# A minibinder against a type II secretion G family protein

The starting design is a 73-residue helical minibinder that lies along a long helix of its target, a type II secretion system G family protein from Burkholderiales.

Target sequence: MALLLSISVPKYFHSLDYSKEVILKENLRVVRKTIDQYYSDAGHYPDDLDELVAKKYLRALPVDPITDSTATWILIAPEDIKSGKLFDLHSGAQGATRDGIAFSQL

Starting binder sequence: SVYEKFALLFEIMEEEGYSPDEAIDLLEDIIDELVEEYDYDDYIYNPYKLYYDVVKKLEKNHPEIIKKLKEAQ

Here is the predicted structure of the unmutated complex.
Amino acid sequence: MALLLSISVPKYFHSLDYSKEVILKENLRVVRKTIDQYYSDAGHYPDDLDELVAKKYLRALPVDPITDSTATWILIAPEDIKSGKLFDLHSGAQGATRDGIAFSQL
Amino acid sequence: SVYEKFALLFEIMEEEGYSPDEAIDLLEDIIDELVEEYDYDDYIYNPYKLYYDVVKKLEKNHPEIIKKLKEAQ
Repeated sequence: MALLLSISVPKYFHSLDYSKEVILKENLRVVRKTIDQYYSDAGHYPDDLDELVAKKYLRALPVDPITDSTATWILIAPEDIKSGKLFDLHSGAQGATRDGIAFSQL
Repeated sequence: SVYEKFALLFEIMEEEGYSPDEAIDLLEDIIDELVEEYDYDDYIYNPYKLYYDVVKKLEKNHPEIIKKLKEAQ
């Protein structure tokens, strides 16, 4: 039984989790600002994240630090579906922040 | 990895008496300030730059944390 490792390992994984939480929140903030800039320039929302890359608003698709993937983002359309398809996004990861907010609700 | 660098920083902050909430709040405030000062999509593609800019801000405003961080490396 690795009792000593259990004591060290839970603390270390909590610190890694905090790190990923911080990075996830900043990735969401940056992408949301990018969507807003696209809207300001074009007068409508983009269709998806790939359009932001194609139009040079992003250099590449962002990686979700929780899933380690660019493919797990959940895209949210605006209320007026004629104004575009990508208004907001959330992490598609399971789990929650340290204070209990689901990653998908950030 | 960059996550391991931030993890060590969190551990140092905890040793300096920060609760997890206080540490997260401080780092998020610094990161928000940095995103406003610089081209914010740089940090998506270069997260090590984000880490080192955070360390630079902490060294200015919370030098005790960075002194201990340097001793731990």

On binder helix 1, Y3, F6, A7 and F10 cover the target surface from S15 to I23. Helix 2 continues along the target, its acidic D21, E28, D32 and E36 pairing with target R98, K25, R29 and K33, respectively. In the following loop, binder Y40, I44 and Y45 reach target V30 and the loop around R59 to P62.

The structures and the effect of every edit come from computer predictions, not measurements. Each step edits the best design so far, called the template.

## Along the target helix

What happens with A7Y+D21K+D41M, which spans binder helices 1 and 2 and the loop? Computed binding goes down, and the variant has no reliable placement. Binder A7 sits against target S15 and L16, where tyrosine may be too large. Lysine at 21 replaces the acidic partner of target R98 with a like charge, while binder D41 has little contact to lose. These effects cannot be separated, and the template stays.

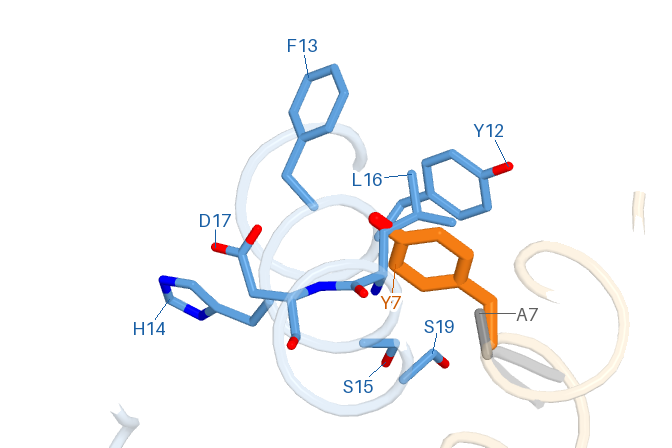
A7Y laid onto the template's pose near target S15, L16 and S19, with the old side chain gray, the new one orange and target residues blue. Each close-up shows one of several predicted models, with close polar atoms joined by dashes; the description keeps to bonds found in a majority of the models.

How does D21Y+I31K, both in helix 2, compare? The modelled interaction gets weaker, again without a dependable pose, so neither edit is kept. Tyrosine cannot form the salt bridge to target R98. Binder I31 rests on target E26, and although lysine could complement that charge, it gives up a branched hydrophobic surface and lies near target R29. Either change could be responsible.

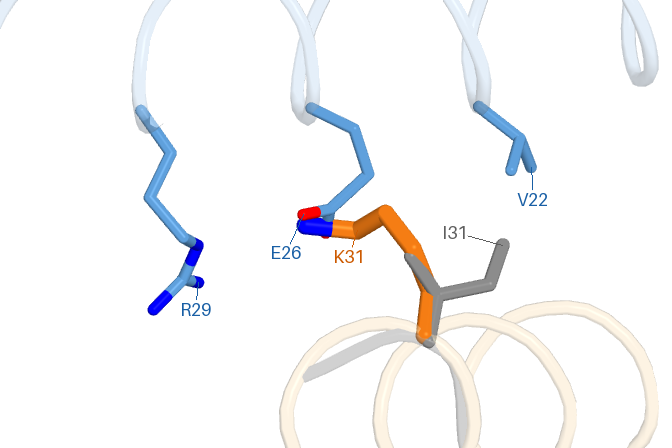
I31K laid onto the template's pose beside target V22, E26 and R29.

And E11R+E28N+I31V, across the first two helices? This lowers computed binding, leaves the pose uncertain and is discarded. Binder E11 only grazes target Y12 and S15. Asparagine at 28 removes the charge that pairs with target K25, though it also removes a close like charge with target E21. Valine at 31 offers target E26 less surface. The losses on helix 2 are plausible causes, but neither is isolated.

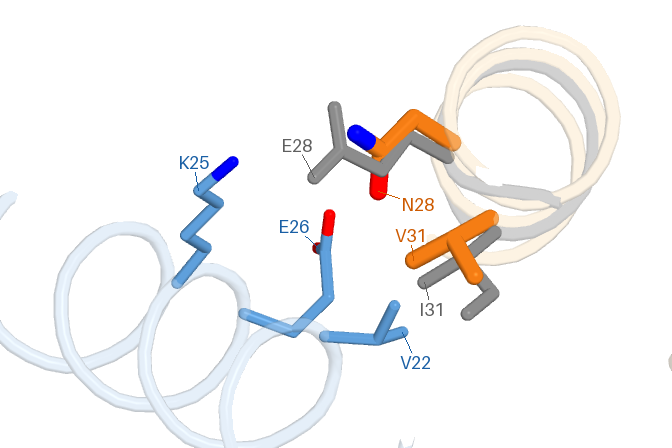
E28N and I31V laid onto the template's pose near target V22, K25 and E26.

What comes of D32E+P47N, in helices 2 and 3? The modelled interaction gets stronger, and both edits enter the template. N47 reaches target I23, whereas the proline had no lasting contact, and binder I44 now meets target N27. Yet the longer E32 loses the salt bridge to target R29, and binder E36 loses its own to target K33. The new packing may outweigh these exposed charge pairs, but neither edit can take the credit alone.

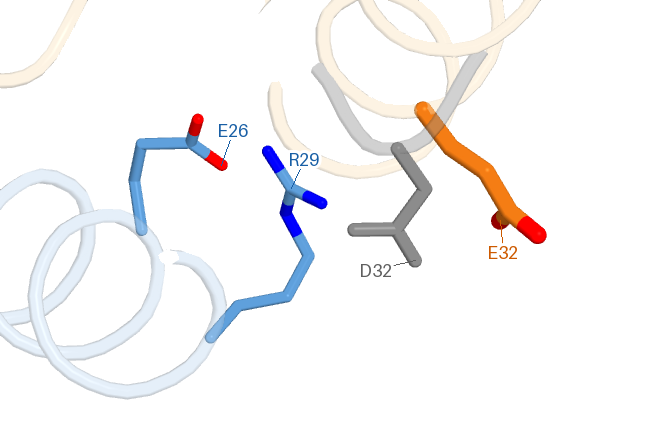
D32E beside target E26 and R29.

Does the larger side chain of V35F, in helix 2, make a difference? Computed binding stays about level. The ring keeps valine's contact with target R29 and extends to target V30. Elsewhere, binder E32 pairs with target R29 and binder E11 hydrogen-bonds to target S15, but binder D21 approaches the like charge of target D99. There seems to be room for a ring without any net benefit, and V35 stays.

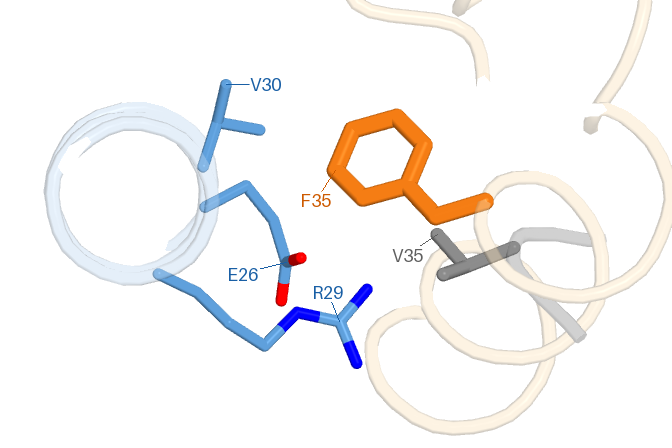
V35F beside target E26, R29 and V30.

## Around target Y18 and the binder loop

What does F10I do in helix 1? The modelled interaction is essentially unchanged, so the edit is not adopted here. Isoleucine lies against target Y18 and S19 just as phenylalanine does, suggesting that the site needs hydrophobic cover more than a ring. Binder E32 and E36 both pair with target R29, and binder E11 meets target S15, to no evident advantage.

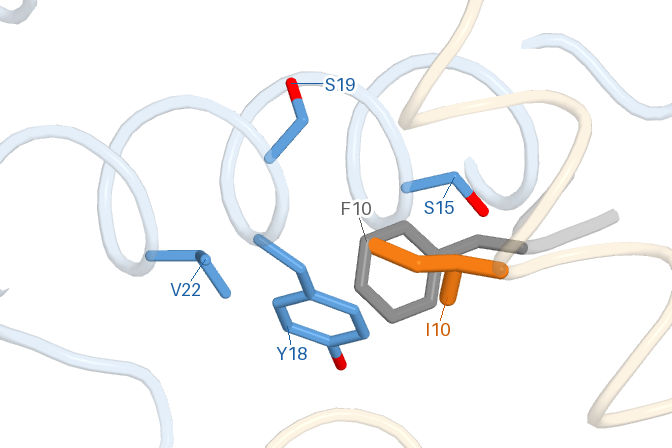
F10I among target S15, Y18, S19 and V22.

What if the same edit comes as part of F10I+I24V+D41Y? Computed binding goes up sharply, and all three edits are carried forward. Binder D41 only brushed target V30, but Y41 lies against target Y57, L58 and R59, its broad ring well suited to their aromatic and aliphatic surfaces. V24 keeps target Y18 and R98 and adds V22, while I10 holds its contacts. Binder E32 also pairs with target R29, though binder Y45 loses a hydrogen bond to the backbone of target R59. Since F10I alone is neutral, the gain probably needs one or both of the other edits.

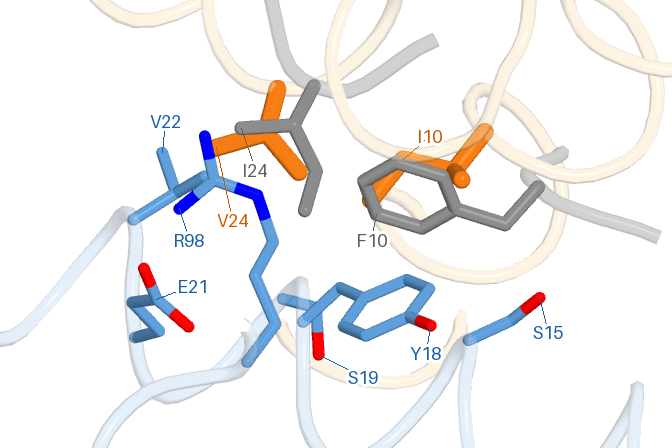
I24V and F10I near target S15, Y18, S19, V22 and R98.

## Near target R29 and K33

How does the template respond to E36M, late in helix 2? Computed binding goes down, and E36 stays. The glutamate forms a salt bridge with target K33, which the uncharged methionine scarcely reaches. The neighbouring bridge from binder E32 to target R29 disappears too. This lone edit suggests that the basic patch favors an acidic partner here.

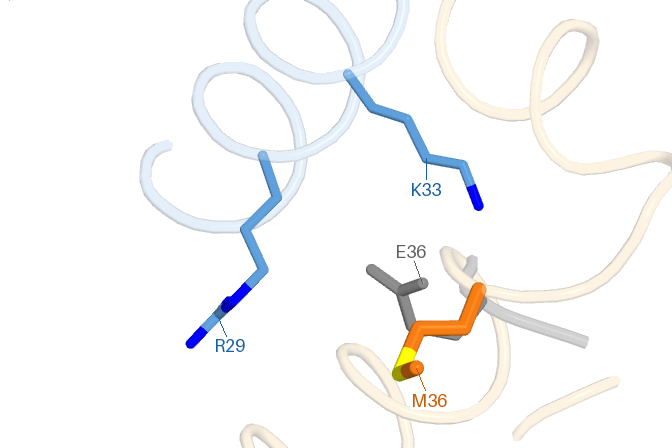
E36M beside target R29 and K33.

What about E11N+Y41D, which changes helix 1 and returns aspartate to the loop? The modelled interaction weakens, so the template stands. D41 leaves target Y57, L58 and R59 and pairs with target R29 and K33, while binder E32 and E36 lose their bridges to those residues. N11 hydrogen-bonds to target S15 and touches target I7. The aspartate seems to take over existing charge pairs while giving up the ring's packing. That supports a role for Y41, although E11N may contribute.

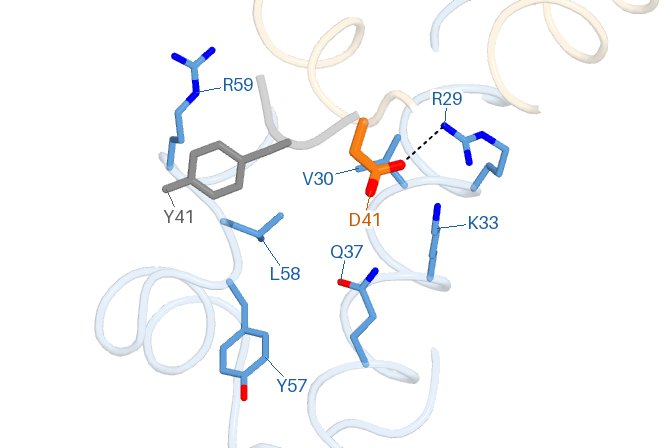
Y41D among target R29, K33, Y57, L58 and R59.

## Helix 1 and its neighbours

Where does F6H+I10V+I44L, in helix 1 and the loop, lead? Computed binding drops steeply and the binder adopts a different pose, so the edits are set aside. Position 6 moves from target S19 and I23 to Y12 and L16, and position 10 from target Y18 and S19 to V9 and Y12. L44 keeps target N27 and P62 and gains a backbone hydrogen bond to target V63, but loses target V30. A more polar residue at 6 and a smaller one at 10 may hold helix 1 in place less well, though the shift obscures individual effects.

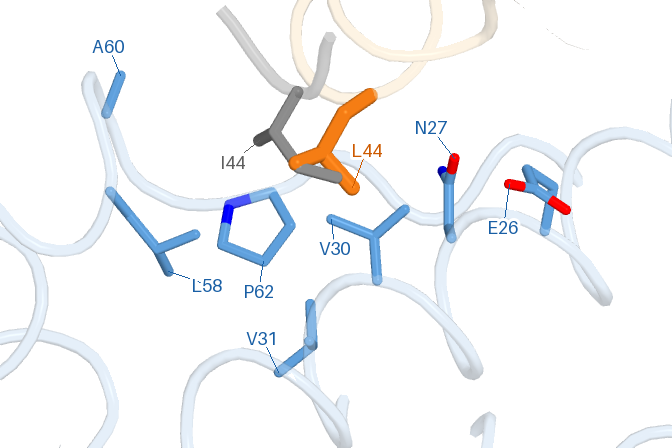
I44L near target N27, V30 and P62.

What is the effect of Y3R+V24L+D25H, in the first two helices? The modelled interaction becomes far weaker, with no trustworthy pose, and nothing is kept. Binder Y3 lies against target K20, I23 and P65, so arginine trades a ring for a positive charge near a lysine. Leucine may fit less well than V24 between target Y18 and V22, while binder D25 only skims target R98. Any of these could contribute.

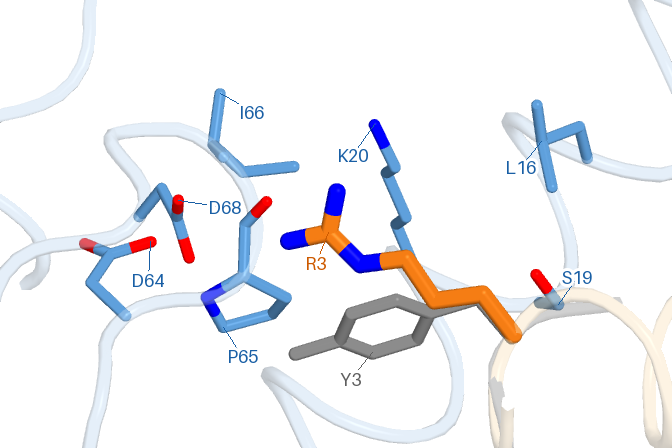
Y3R laid onto the template's pose near target S19, K20 and P65.

How does Y3M+E11M+E32D, in the same two helices, fare? Here computed binding falls a long way, leaving the template in place. The contacts do not explain it: M3 keeps tyrosine's partners, D32 still pairs with target R29, and M11 adds target Y12 to S15. A flexible methionine might touch the same residues as a ring while fitting them less closely, but the other edits prevent a firm conclusion.

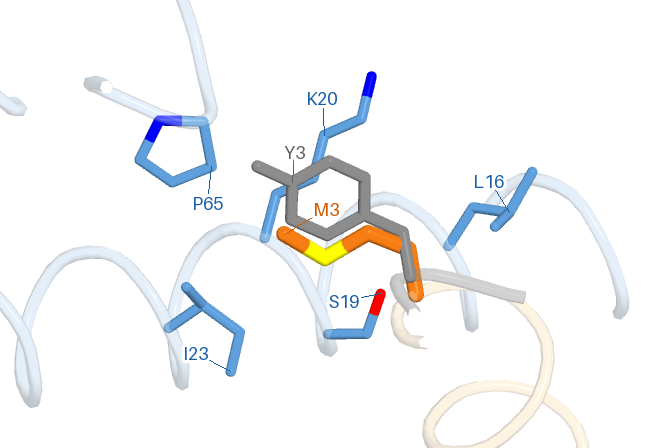
Y3M among target S19, K20, I23 and P65.

And Y3Q by itself? The modelled interaction gets much weaker, so Y3 is retained. Glutamine preserves the backbone hydrogen bond to target S19 and the contact with target I23, but loses target K20 and P65. This isolates the importance of position 3. Together with the arginine and methionine variants, it suggests that the site favors a broad, rigid ring against the proline and the lysine's carbon chain.

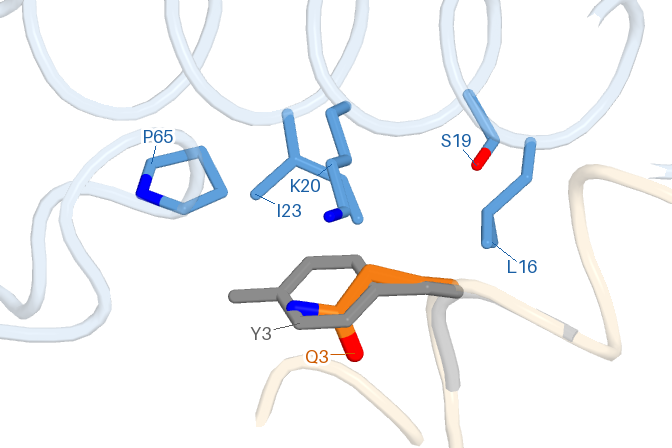
Y3Q among target S19, K20, I23 and P65.

What follows from A7Q+V24E+D25L, in helices 1 and 2? Computed binding goes down heavily, no convincing pose emerges, and the edits are dropped. Like the earlier tyrosine, glutamine may crowd the space binder A7 occupies against target S15 and L16. Glutamate at 24 puts a charge against target Y18 and V22, near acidic E21. Binder D25 has little contact, making the other two edits likelier, though unproven, causes.

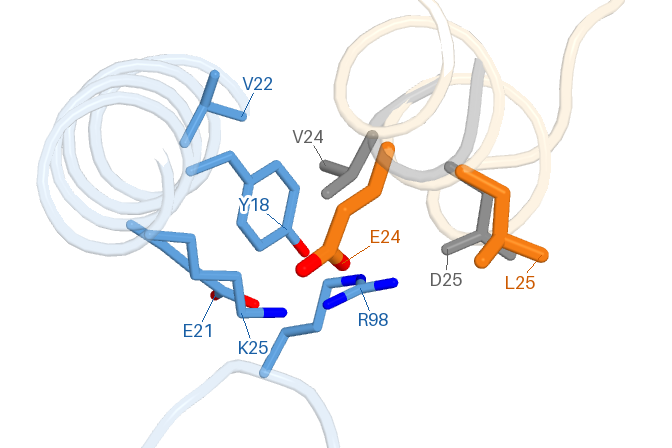
V24E and D25L laid onto the template's pose near target Y18, E21, V22 and R98.

## Near target E26 and S15

Does swapping isomers with L50I, in helix 3, matter? Computed binding goes up, and I50 joins the template. Isoleucine makes less contact with target E26 than leucine does. Binder F6 gains target V22, while binder D21, V35 and I44 lose their contacts with target R98, V30 and N27, respectively. These changes do not readily explain the gain, which may come from how the binder's helices settle together.

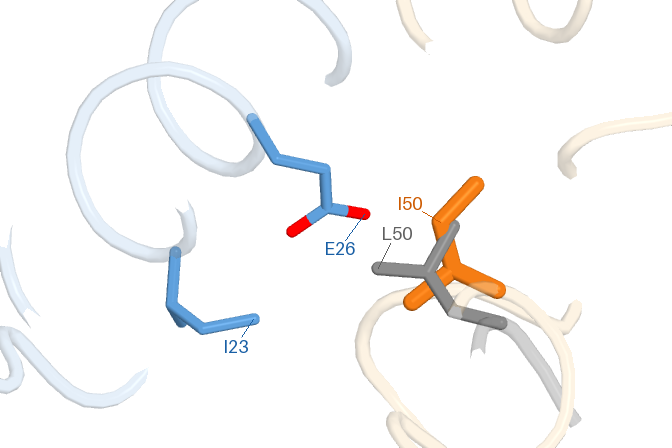
L50I near target I23 and E26.

What do the charge changes of E11R+D21Q, in helices 1 and 2, bring? The modelled interaction holds about steady, and the template is unchanged. R11 rests on target Y12, giving up glutamate's contact with target K11 and its hydrogen bond to target S15. Q21 meets target D99, which D21 only brushed. Both positions appear tolerant in this template, unless their effects cancel.

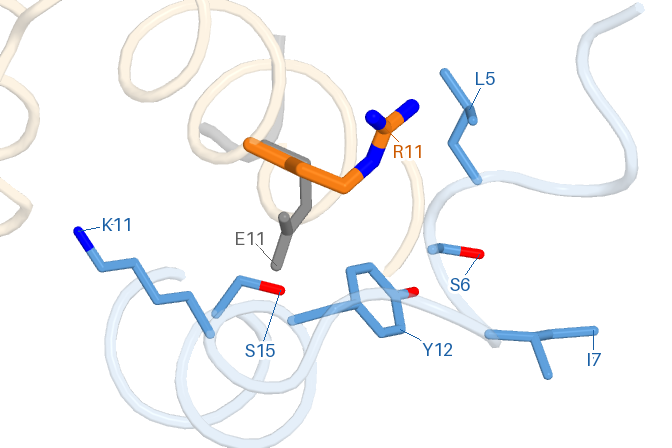
E11R near target K11, Y12 and S15.

## What this target wants

The best design carries F10I+I24V+D32E+D41Y+P47N+L50I. Its computed binding is far stronger than the starting design's, and its interface is confidently predicted.

Final binder sequence: SVYEKFALLIEIMEEEGYSPDEAVDLLEDIIEELVEEYDYYDYIYNNYKIYYDVVKKLEKNHPEIIKKLKEAQ

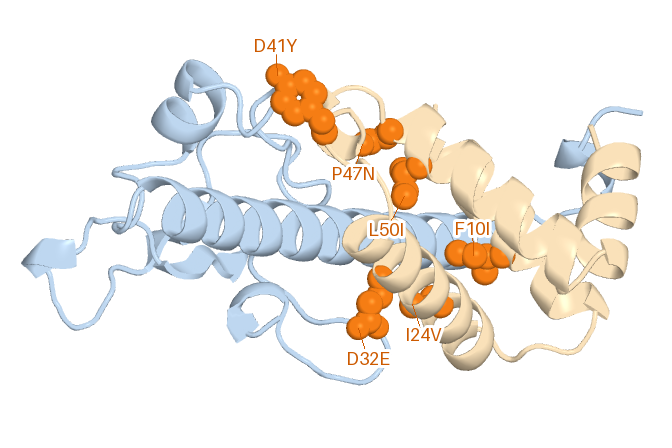
The final complex, with the target pale blue, the binder pale orange and side chains that differ from the start as orange spheres.

The predictions favor hydrophobic cover along the target helix with a tyrosine toward each end. Binder Y3, against target K20, I23 and P65, has the clearest support. Binder Y41, against target K56 to R59, is supported only through combined edits, and shares the loop interface with binder Y40, I44 and Y45.

Between them, the favored pattern on the binder is a small residue at 7 and hydrophobic side chains at 6, 10, 24 and 31, with isoleucine or phenylalanine serving at 10. Acidic residues belong opposite target R29 and K33, especially binder E36. Isoleucine is preferred to leucine at binder position 50, while 11, 21 and 35 allow some variation.

The predictions argue most directly against replacing the ring at binder position 3 or removing the charge at 36. With less certainty, they also disfavor bulk at 7, polar or charged side chains at 6, 24 and 31, and aspartate in place of the tyrosine at 41.